Researcher: The target chain ends in an isoleucine, a hydrophobic side chain right beside the terminal carboxylate. The protein is a PRC-barrel domain protein from Methanobrevibacter cuticularis, and the binder is an antibody Fv.

Target: MKASDLIGKDVIDGEGNTLGKVENLVIDEYSGVIKGIDVKEKPNLISSEVNPIIFRKINNITNIIKLKPEII

Starting design: VH: EVQLVQSGAEVKKPGESLKISCQSSGYTSPRLKLGWVRQMPGKGLEWMGIIRVVKSKIRYSPSFQGQVTISADKSISTAYLQWSSLKASDTAMYYCVRKAGRPYANGFAYWGQGTLVTVSS VL: AIQLTQSPSSLSASVGDRVTITCRASQGDDYDIAWYQQKPGKAPKLLIYDNDTLESGVPSRFSGSGSGTDFTLTISSLQPEDFATYYCQQSYRNTVTFGGGTKVEIK

Folding the sequences together gives this model.
Amino acid sequence: MKASDLIGKDVIDGEGNTLGKVENLVIDEYSGVIKGIDVKEKPNLISSEVNPIIFRKINNITNIIKLKPEII
Amino acid sequence: EVQLVQSGAEVKKPGESLKISCQSSGYTSPRLKLGWVRQMPGKGLEWMGIIRVVKSKIRYSPSFQGQVTISADKSISTAYLQWSSLKASDTAMYYCVRKAGRPYANGFAYWGQGTLVTVSS
Amino acid sequence: AIQLTQSPSSLSASVGDRVTITCRASQGDDYDIAWYQQKPGKAPKLLIYDNDTLESGVPSRFSGSGSGTDFTLTISSLQPEDFATYYCQQSYRNTVTFGGGTKVEIK
Repeated sequence: MKASDLIGKDVIDGEGNTLGKVENLVIDEYSGVIKGIDVKEKPNLISSEVNPIIFRKINNITNIIKLKPEII
Repeated sequence: EVQLVQSGAEVKKPGESLKISCQSSGYTSPRLKLGWVRQMPGKGLEWMGIIRVVKSKIRYSPSFQGQVTISADKSISTAYLQWSSLKASDTAMYYCVRKAGRPYANGFAYWGQGTLVTVSS
Repeated sequence: AIQLTQSPSSLSASVGDRVTITCRASQGDDYDIAWYQQKPGKAPKLLIYDNDTLESGVPSRFSGSGSGTDFTLTISSLQPEDFATYYCQQSYRNTVTFGGGTKVEIK
């Protein structure tokens, strides 16, 4: 899978709510590892409320990105 | 810009009821979660529970299940912590906490100023 | 019940020292660990969340590491403003638990 294949995918939280679409990727500039994703937000959310989503919190990637359930 | 403003200090006697409050300002998210942390004098931090304000979905620490009531009023973005019958051992500082706004940040990025509750004969 | 053992309970250090504080969870894996600093008379301040992610505005001398049940907060070069009590927090299966705290004092 190319990193660009993630751009534009819908992101769904662990409760089934749509957060938005992948707009960008966040990398660790020292290791080159993808640390997270930035989502183009729905109009009623502020960027700091959603972004960045840490890549480790992704449950599965298909035609959509589904996040793990929140612990609390 | 986010602030958690708690109700003022309380001096109570054993057996009395109490409801303290925490209002989140500058925040309109349906994802708002507010929690409560106890700190007894000279002691560490104890998580009591958390509520998703809009949905009124509550999680209690096992240590506090049945000992307190957490509730919310979503119209004013406020959470409450309630005792039906206070004990001297409830004397503590009570902090209101909010997670970072990101859905998977499980740290408490925002803390209220604290509400000191003193319960003594 | 999940227990979170923090060590040491206190330590003495000098400005410029490398300080390491550990936090051990009693069970499991896949924890989300956070670290807090608390000064007397003040609410705790979030330093690290999600095991190793630095909170905005926190100096880069603070770092988190660890895996499984063992986690570490490191202060690479202790500063005068870093003398405080530090707490770890775990989040696991709808429950939050704090460690017992580590008081960092001037030597």

Modeller: That isoleucine is I72. All structures and binding outcomes here are model predictions, not measurements. Numbering runs sequentially along each chain. Binder residues are marked heavy or light, and the rest are the target's.

Researcher: Heavy K33 forms a salt bridge with E70 and holds I72 by side chain and backbone. Heavy Y104 hydrogen-bonds to the G14 backbone and lies against K57, L67 and E70. What does heavy K33Q/Y104F do?

Modeller: It ties in silico with the parent, our best design so far, which stays. The glutamine hydrogen-bonds to E70 but leaves I72, while the phenylalanine keeps the ring's packing and adds I53. The hydroxyl appears dispensable.

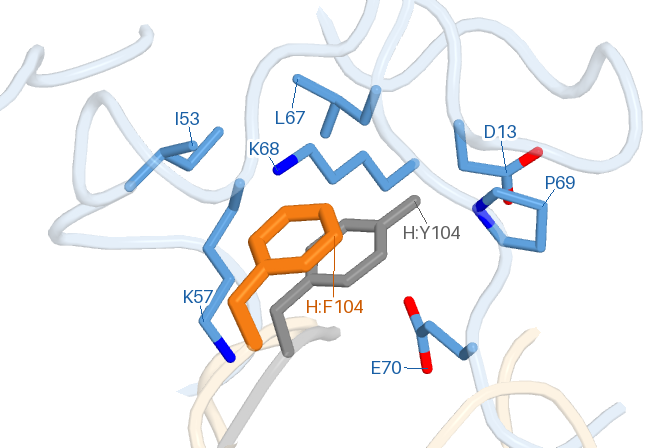
Heavy Y104F near target K57, L67 and E70, with the old side chain gray, the new one orange and target residues blue. Throughout, dashed lines are the polar contacts of just the one model drawn; a bond that most other predictions lack is treated as absent in the text.

Researcher: And heavy K33Y/light S91T? That serine rests against I71.

Modeller: The calculation has no preference. The tyrosine hydrogen-bonds to E70 and covers I72, perhaps offsetting the lost salt bridge, and the threonine still meets I71.

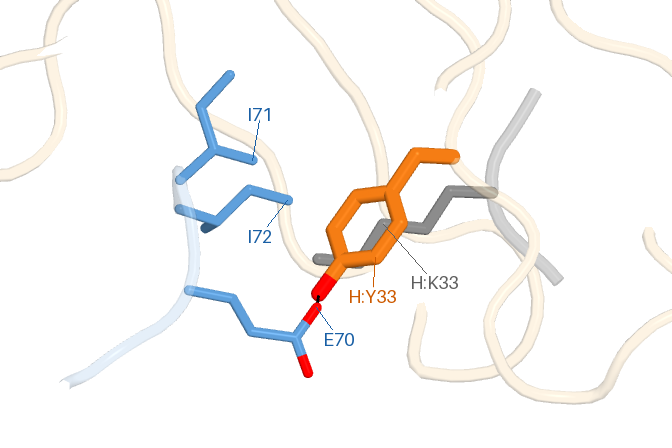
Heavy K33Y beside target E70, I71 and I72.

Researcher: What about heavy Y104D/light S91I, changing the ring by K57 and the serine by I71?

Modeller: The modelled interface is about as good as before. The aspartate touches only K57, while the isoleucine reaches both I71 and I72. Added hydrophobic contact may balance the missing ring.

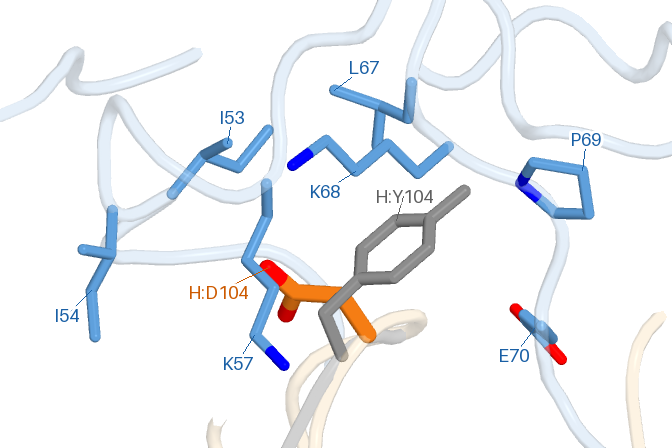
Heavy Y104D near target K57, L67 and E70.

Researcher: Heavy N106 only grazes K57, I71 and I72. How does heavy K33Y/N106D fare?

Modeller: Level with the parent in silico, so the starting design stays. The model cannot place this variant reliably, leaving no contacts to interpret.

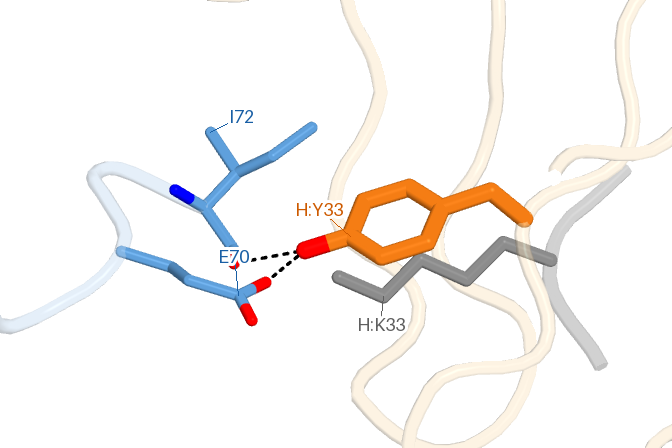
Heavy K33Y with target E70 and I72.

Researcher: Heavy S29 hydrogen-bonds to E49. What about heavy S29T/Y104W, which also enlarges the ring by K57?

Modeller: It is neither favored nor disfavored by the calculation. The threonine loses E49, and the tryptophan lies against V50, I53 and K57, bonding to the P52 backbone. This looks like an even exchange.

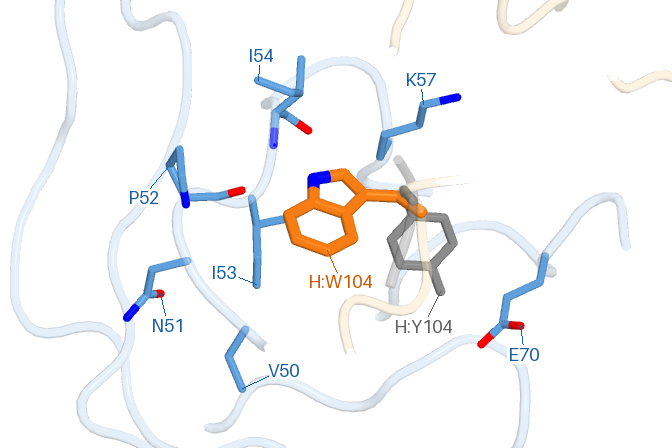
Heavy Y104W among target V50, P52, I53 and K57.

Researcher: Heavy R31 pairs with D13 and E70, and heavy P103 touches V50. And heavy R31Y/P103I?

Modeller: The modelled interface improves, and this becomes the parent. The tyrosine hydrogen-bonds to D13 and meets L19 and L45. The isoleucine contacts L19, E49 and E70 and makes a backbone-to-backbone hydrogen bond with E49. Proline lacks a backbone NH, so replacing it plausibly helps, though neither substitution is tested alone.

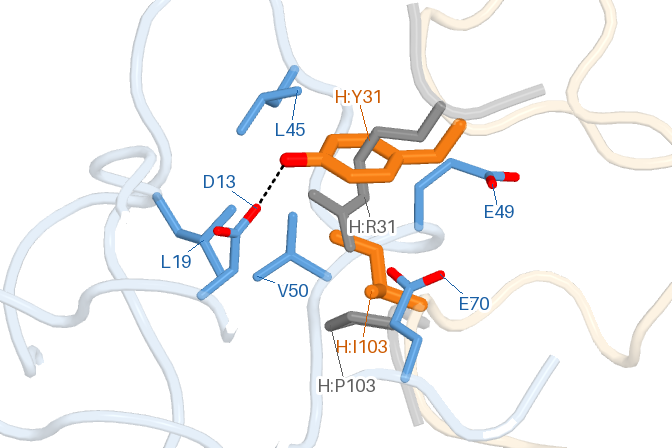
Heavy R31Y/P103I near target D13, L19, L45, E49 and E70.

Researcher: Take heavy G101R/G107A/light Y31L/R93E. Heavy G101 bonds to the E49 backbone, heavy G107 has no stable contact, and light Y31 and R93 skim R56 and I71 respectively.

Modeller: It outperforms the parent in silico, and all four are carried forward. Heavy R101 hydrogen-bonds to S48 and lies along E49, light L31 bonds to R56 through its backbone, and heavy N106 gains the I72 backbone. The other new residues make little contact. Replacing glycines may also stiffen heavy CDR3, but the credit cannot be divided.

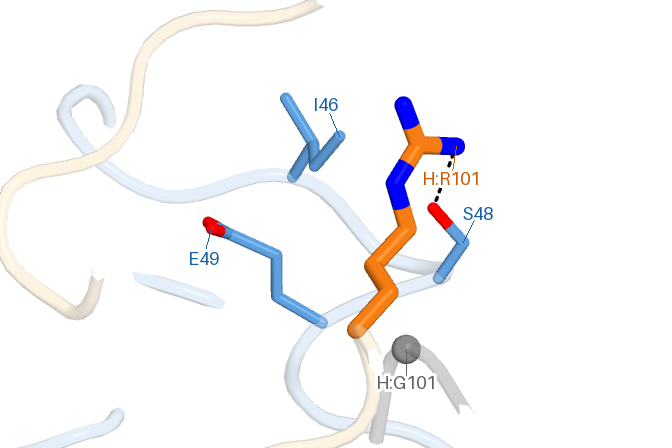
Heavy G101R beside target S48 and E49.

Researcher: What about heavy K33Y/I103P? The lysine still holds E70 and I72, and the isoleucine contacts E49 and E70.

Modeller: It is strongly disfavored by the calculation, and no reliable pose emerges. Since heavy K33Y is tolerated earlier, suspicion falls on the proline and its missing NH, although the background has changed.

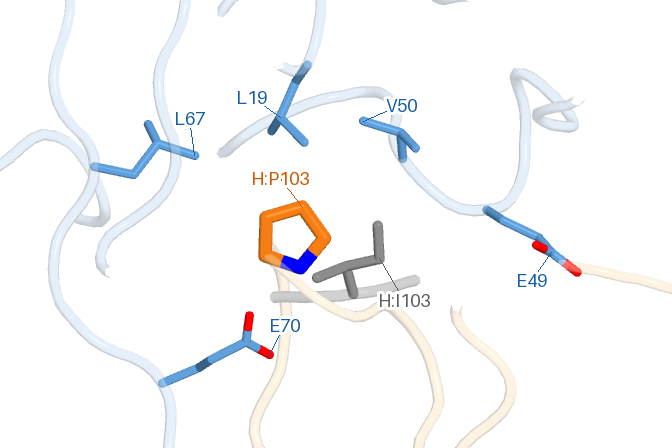
Heavy I103P with target E49, V50 and E70.

Researcher: Consider heavy K99L/R102G/Y104W/light Y92F. Heavy K99 touches I72, heavy R102 covers N51 and P52, heavy Y104 bonds to G14, K57 and K68, and light Y92 brushes I71.

Modeller: The modelled interface deteriorates. The leucine hardly reaches I72, and heavy N106 lets go of it. The glycine makes only a backbone bond with E49, the tryptophan moves toward V50 and I53, and the phenylalanine stays marginal. A looser hold on the terminus may contribute.

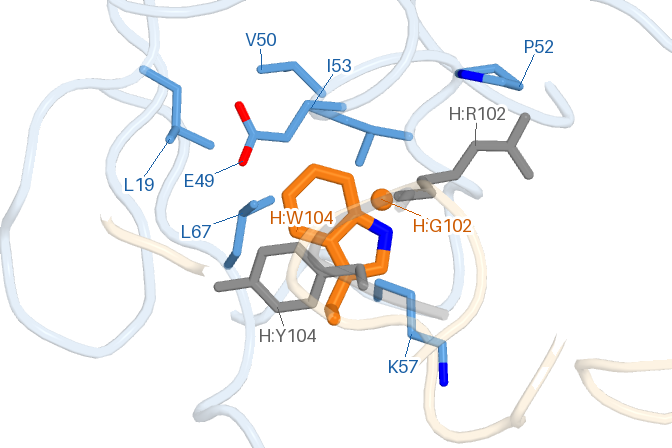
Heavy Y104W/R102G near target E49, V50, I53 and K57.

Researcher: And heavy K33V/I103T, again at the residues holding I72 and E49?

Modeller: It underperforms in silico. The pose shifts, the valine has no lasting contact, and the threonine meets N51 instead of E49. Heavy S29 also loses E49. Disturbing both anchors together probably accounts for it.

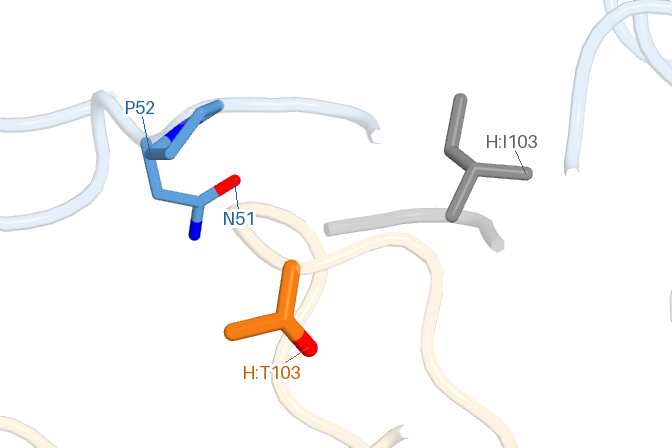
Heavy I103T near target N51 and P52, with the old binder laid onto the new pose.

Researcher: Heavy P30 has no stable contact, and heavy Y31 now just rests on L45. What does heavy P30R/Y31R do?

Modeller: It is favored by the calculation and becomes the parent. Heavy R31 regains its salt bridge with E70, heavy I103 picks up V50, and heavy R30 stays uninvolved. Positive charge plausibly suits this acidic patch, and the reversal hints that the earlier gain owed more to heavy P103I than to the tyrosine.

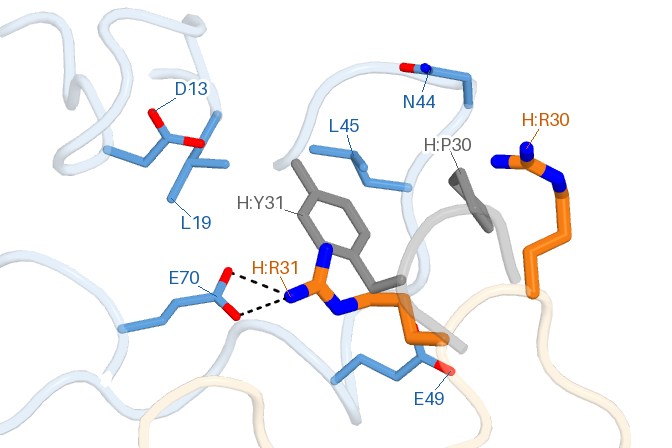
Heavy P30R/Y31R near target D13, L45 and E70.

Researcher: Heavy Y27 lies against E49 and hydrogen-bonds to it, while heavy I103 spans E49, V50 and E70. What about heavy Y27S/I103V?

Modeller: The modelled interface deteriorates sharply. The serine loses E49. The valine keeps the backbone bond but packs only against E70. That bond is apparently insufficient without larger side chains around E49.

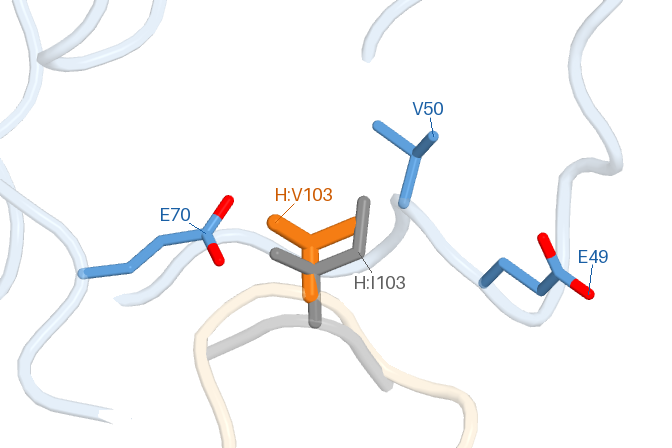
Heavy I103V beside target E49, V50 and E70.

Researcher: And heavy K33A/light S91G, trimming the side chains against E70, I72 and I71?

Modeller: It underperforms badly in silico. The alanine loses the target, the glycine scarcely meets I71, and heavy N106 loses its bond to I72. New salt bridges from heavy R52 and K55 do not compensate, suggesting the terminal isoleucines need close cover.

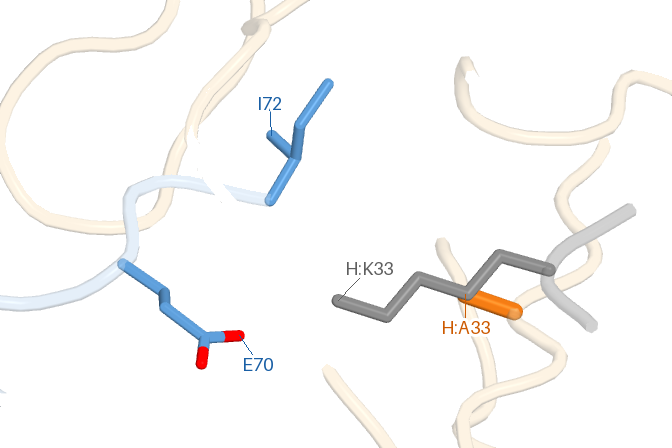
Heavy K33A with target E70 and I72.

Researcher: What of heavy Y27N/N106D? The tyrosine holds E49, and the asparagine now contacts I71 and I72.

Modeller: The calculation strongly disfavors it. Heavy N27 loses E49, and light D30 and L31 release R56. Heavy D106 keeps I72 and gains a salt bridge with K57, so the missing tyrosine is the likelier cause, though unproven.

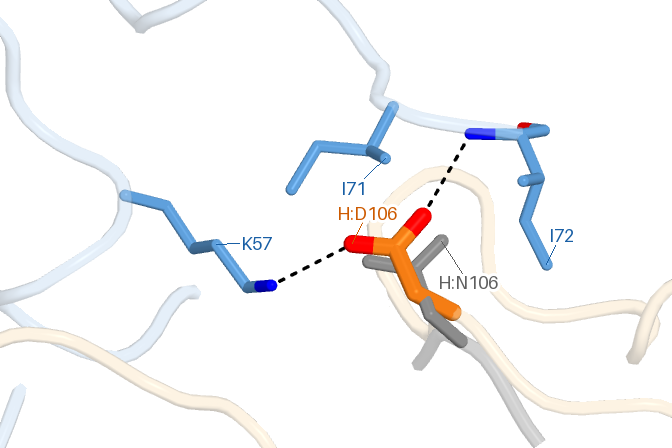
Heavy N106D among target K57, I71 and I72.

Researcher: Heavy R101 rests on S48, and light T53 has no stable contact. How does heavy R101G/light T53S fare?

Modeller: It falls far below the parent in silico. The glycine only skims E49, and the serine stays clear of the target. So little contact changes that it hardly explains the drop; a more flexible heavy CDR3 is one possibility.

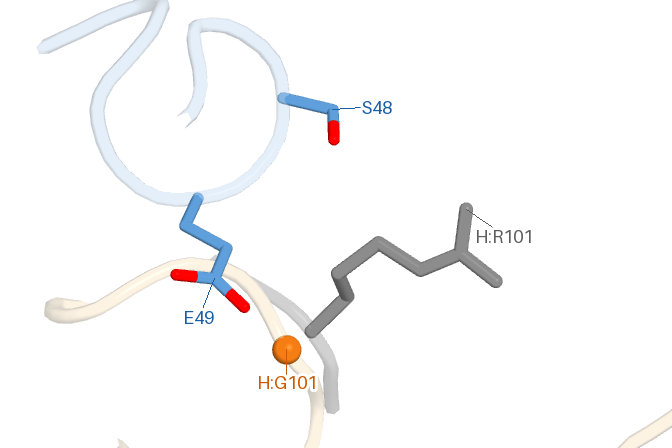
Heavy R101G beside target S48 and E49.

Researcher: Take heavy S29G/R102A/light D32G/D50P. Heavy S29 bonds to E49, heavy R102 covers N51 and P52, light D32 pairs with R56 and K57, and light D50 meets I54 and K57.

Modeller: The modelled interface deteriorates severely, with no dependable pose. Stripping acidic partners from the basic R56 and K57 is a plausible cause, but the heavy substitutions could matter too.

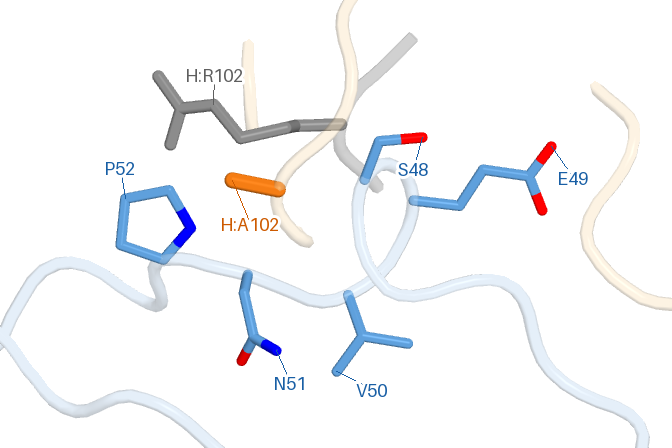
Heavy R102A with target E49, N51 and P52.

Researcher: And heavy V54A/A105V? Neither original residue has a stable target contact.

Modeller: It outperforms the parent in silico and is kept. Neither new residue engages the target. Heavy R102 gains E49 while heavy I103 loses V50, which does not clearly explain the gain.

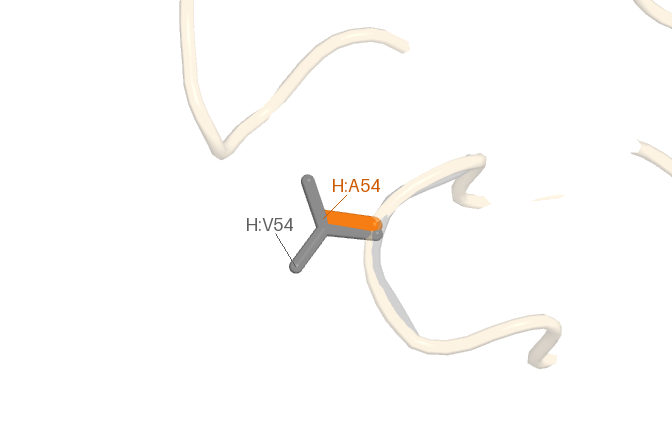
Heavy V54A, with no target residue close enough to be drawn.

Researcher: Which design comes out best overall?

Modeller: That last variant, which the calculation strongly favors over the start, with a confidently predicted interface. It carries heavy P30R/V54A/G101R/P103I/A105V/G107A and light Y31L/R93E.

Final design: VH: EVQLVQSGAEVKKPGESLKISCQSSGYTSRRLKLGWVRQMPGKGLEWMGIIRVAKSKIRYSPSFQGQVTISADKSISTAYLQWSSLKASDTAMYYCVRKARRIYVNAFAYWGQGTLVTVSS VL: AIQLTQSPSSLSASVGDRVTITCRASQGDDLDIAWYQQKPGKAPKLLIYDNDTLESGVPSRFSGSGSGTDFTLTISSLQPEDFATYYCQQSYENTVTFGGGTKVEIK

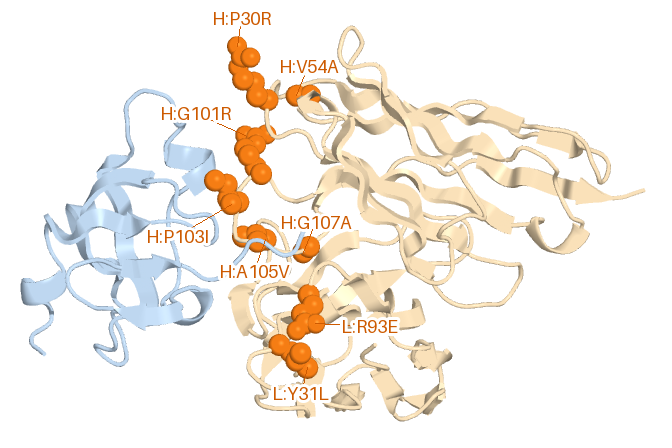
The whole final complex, with the target pale blue, the binder pale orange and side chains that differ from the start as orange spheres.

Researcher: So what does this target want from a binder?

Modeller: The predictions favor a close hold on the terminal isoleucines, with heavy K33, K99, N106 and F108 and light V96 around I72, and light S91 against I71. They favor positive charge at heavy 31 and 33 for E70, and negative charge at light 30, 32 and 50 for the patch formed by R56, K57 and K68.

Around E49, they favor hydrogen bonds from heavy Y27 and S29, and an isoleucine at heavy 103 that supplies both packing and a backbone bond. Arginines at heavy 101 and 102 accompany the best designs. Heavy 104 is more tolerant, although tyrosine remains.

Variants that shrink heavy 27, put alanine or valine at heavy 33, return glycine to heavy 101 or proline to heavy 103, or remove the light aspartates facing K57 are disfavored. Each of those substitutions comes with others, so these are patterns in the predictions rather than isolated effects.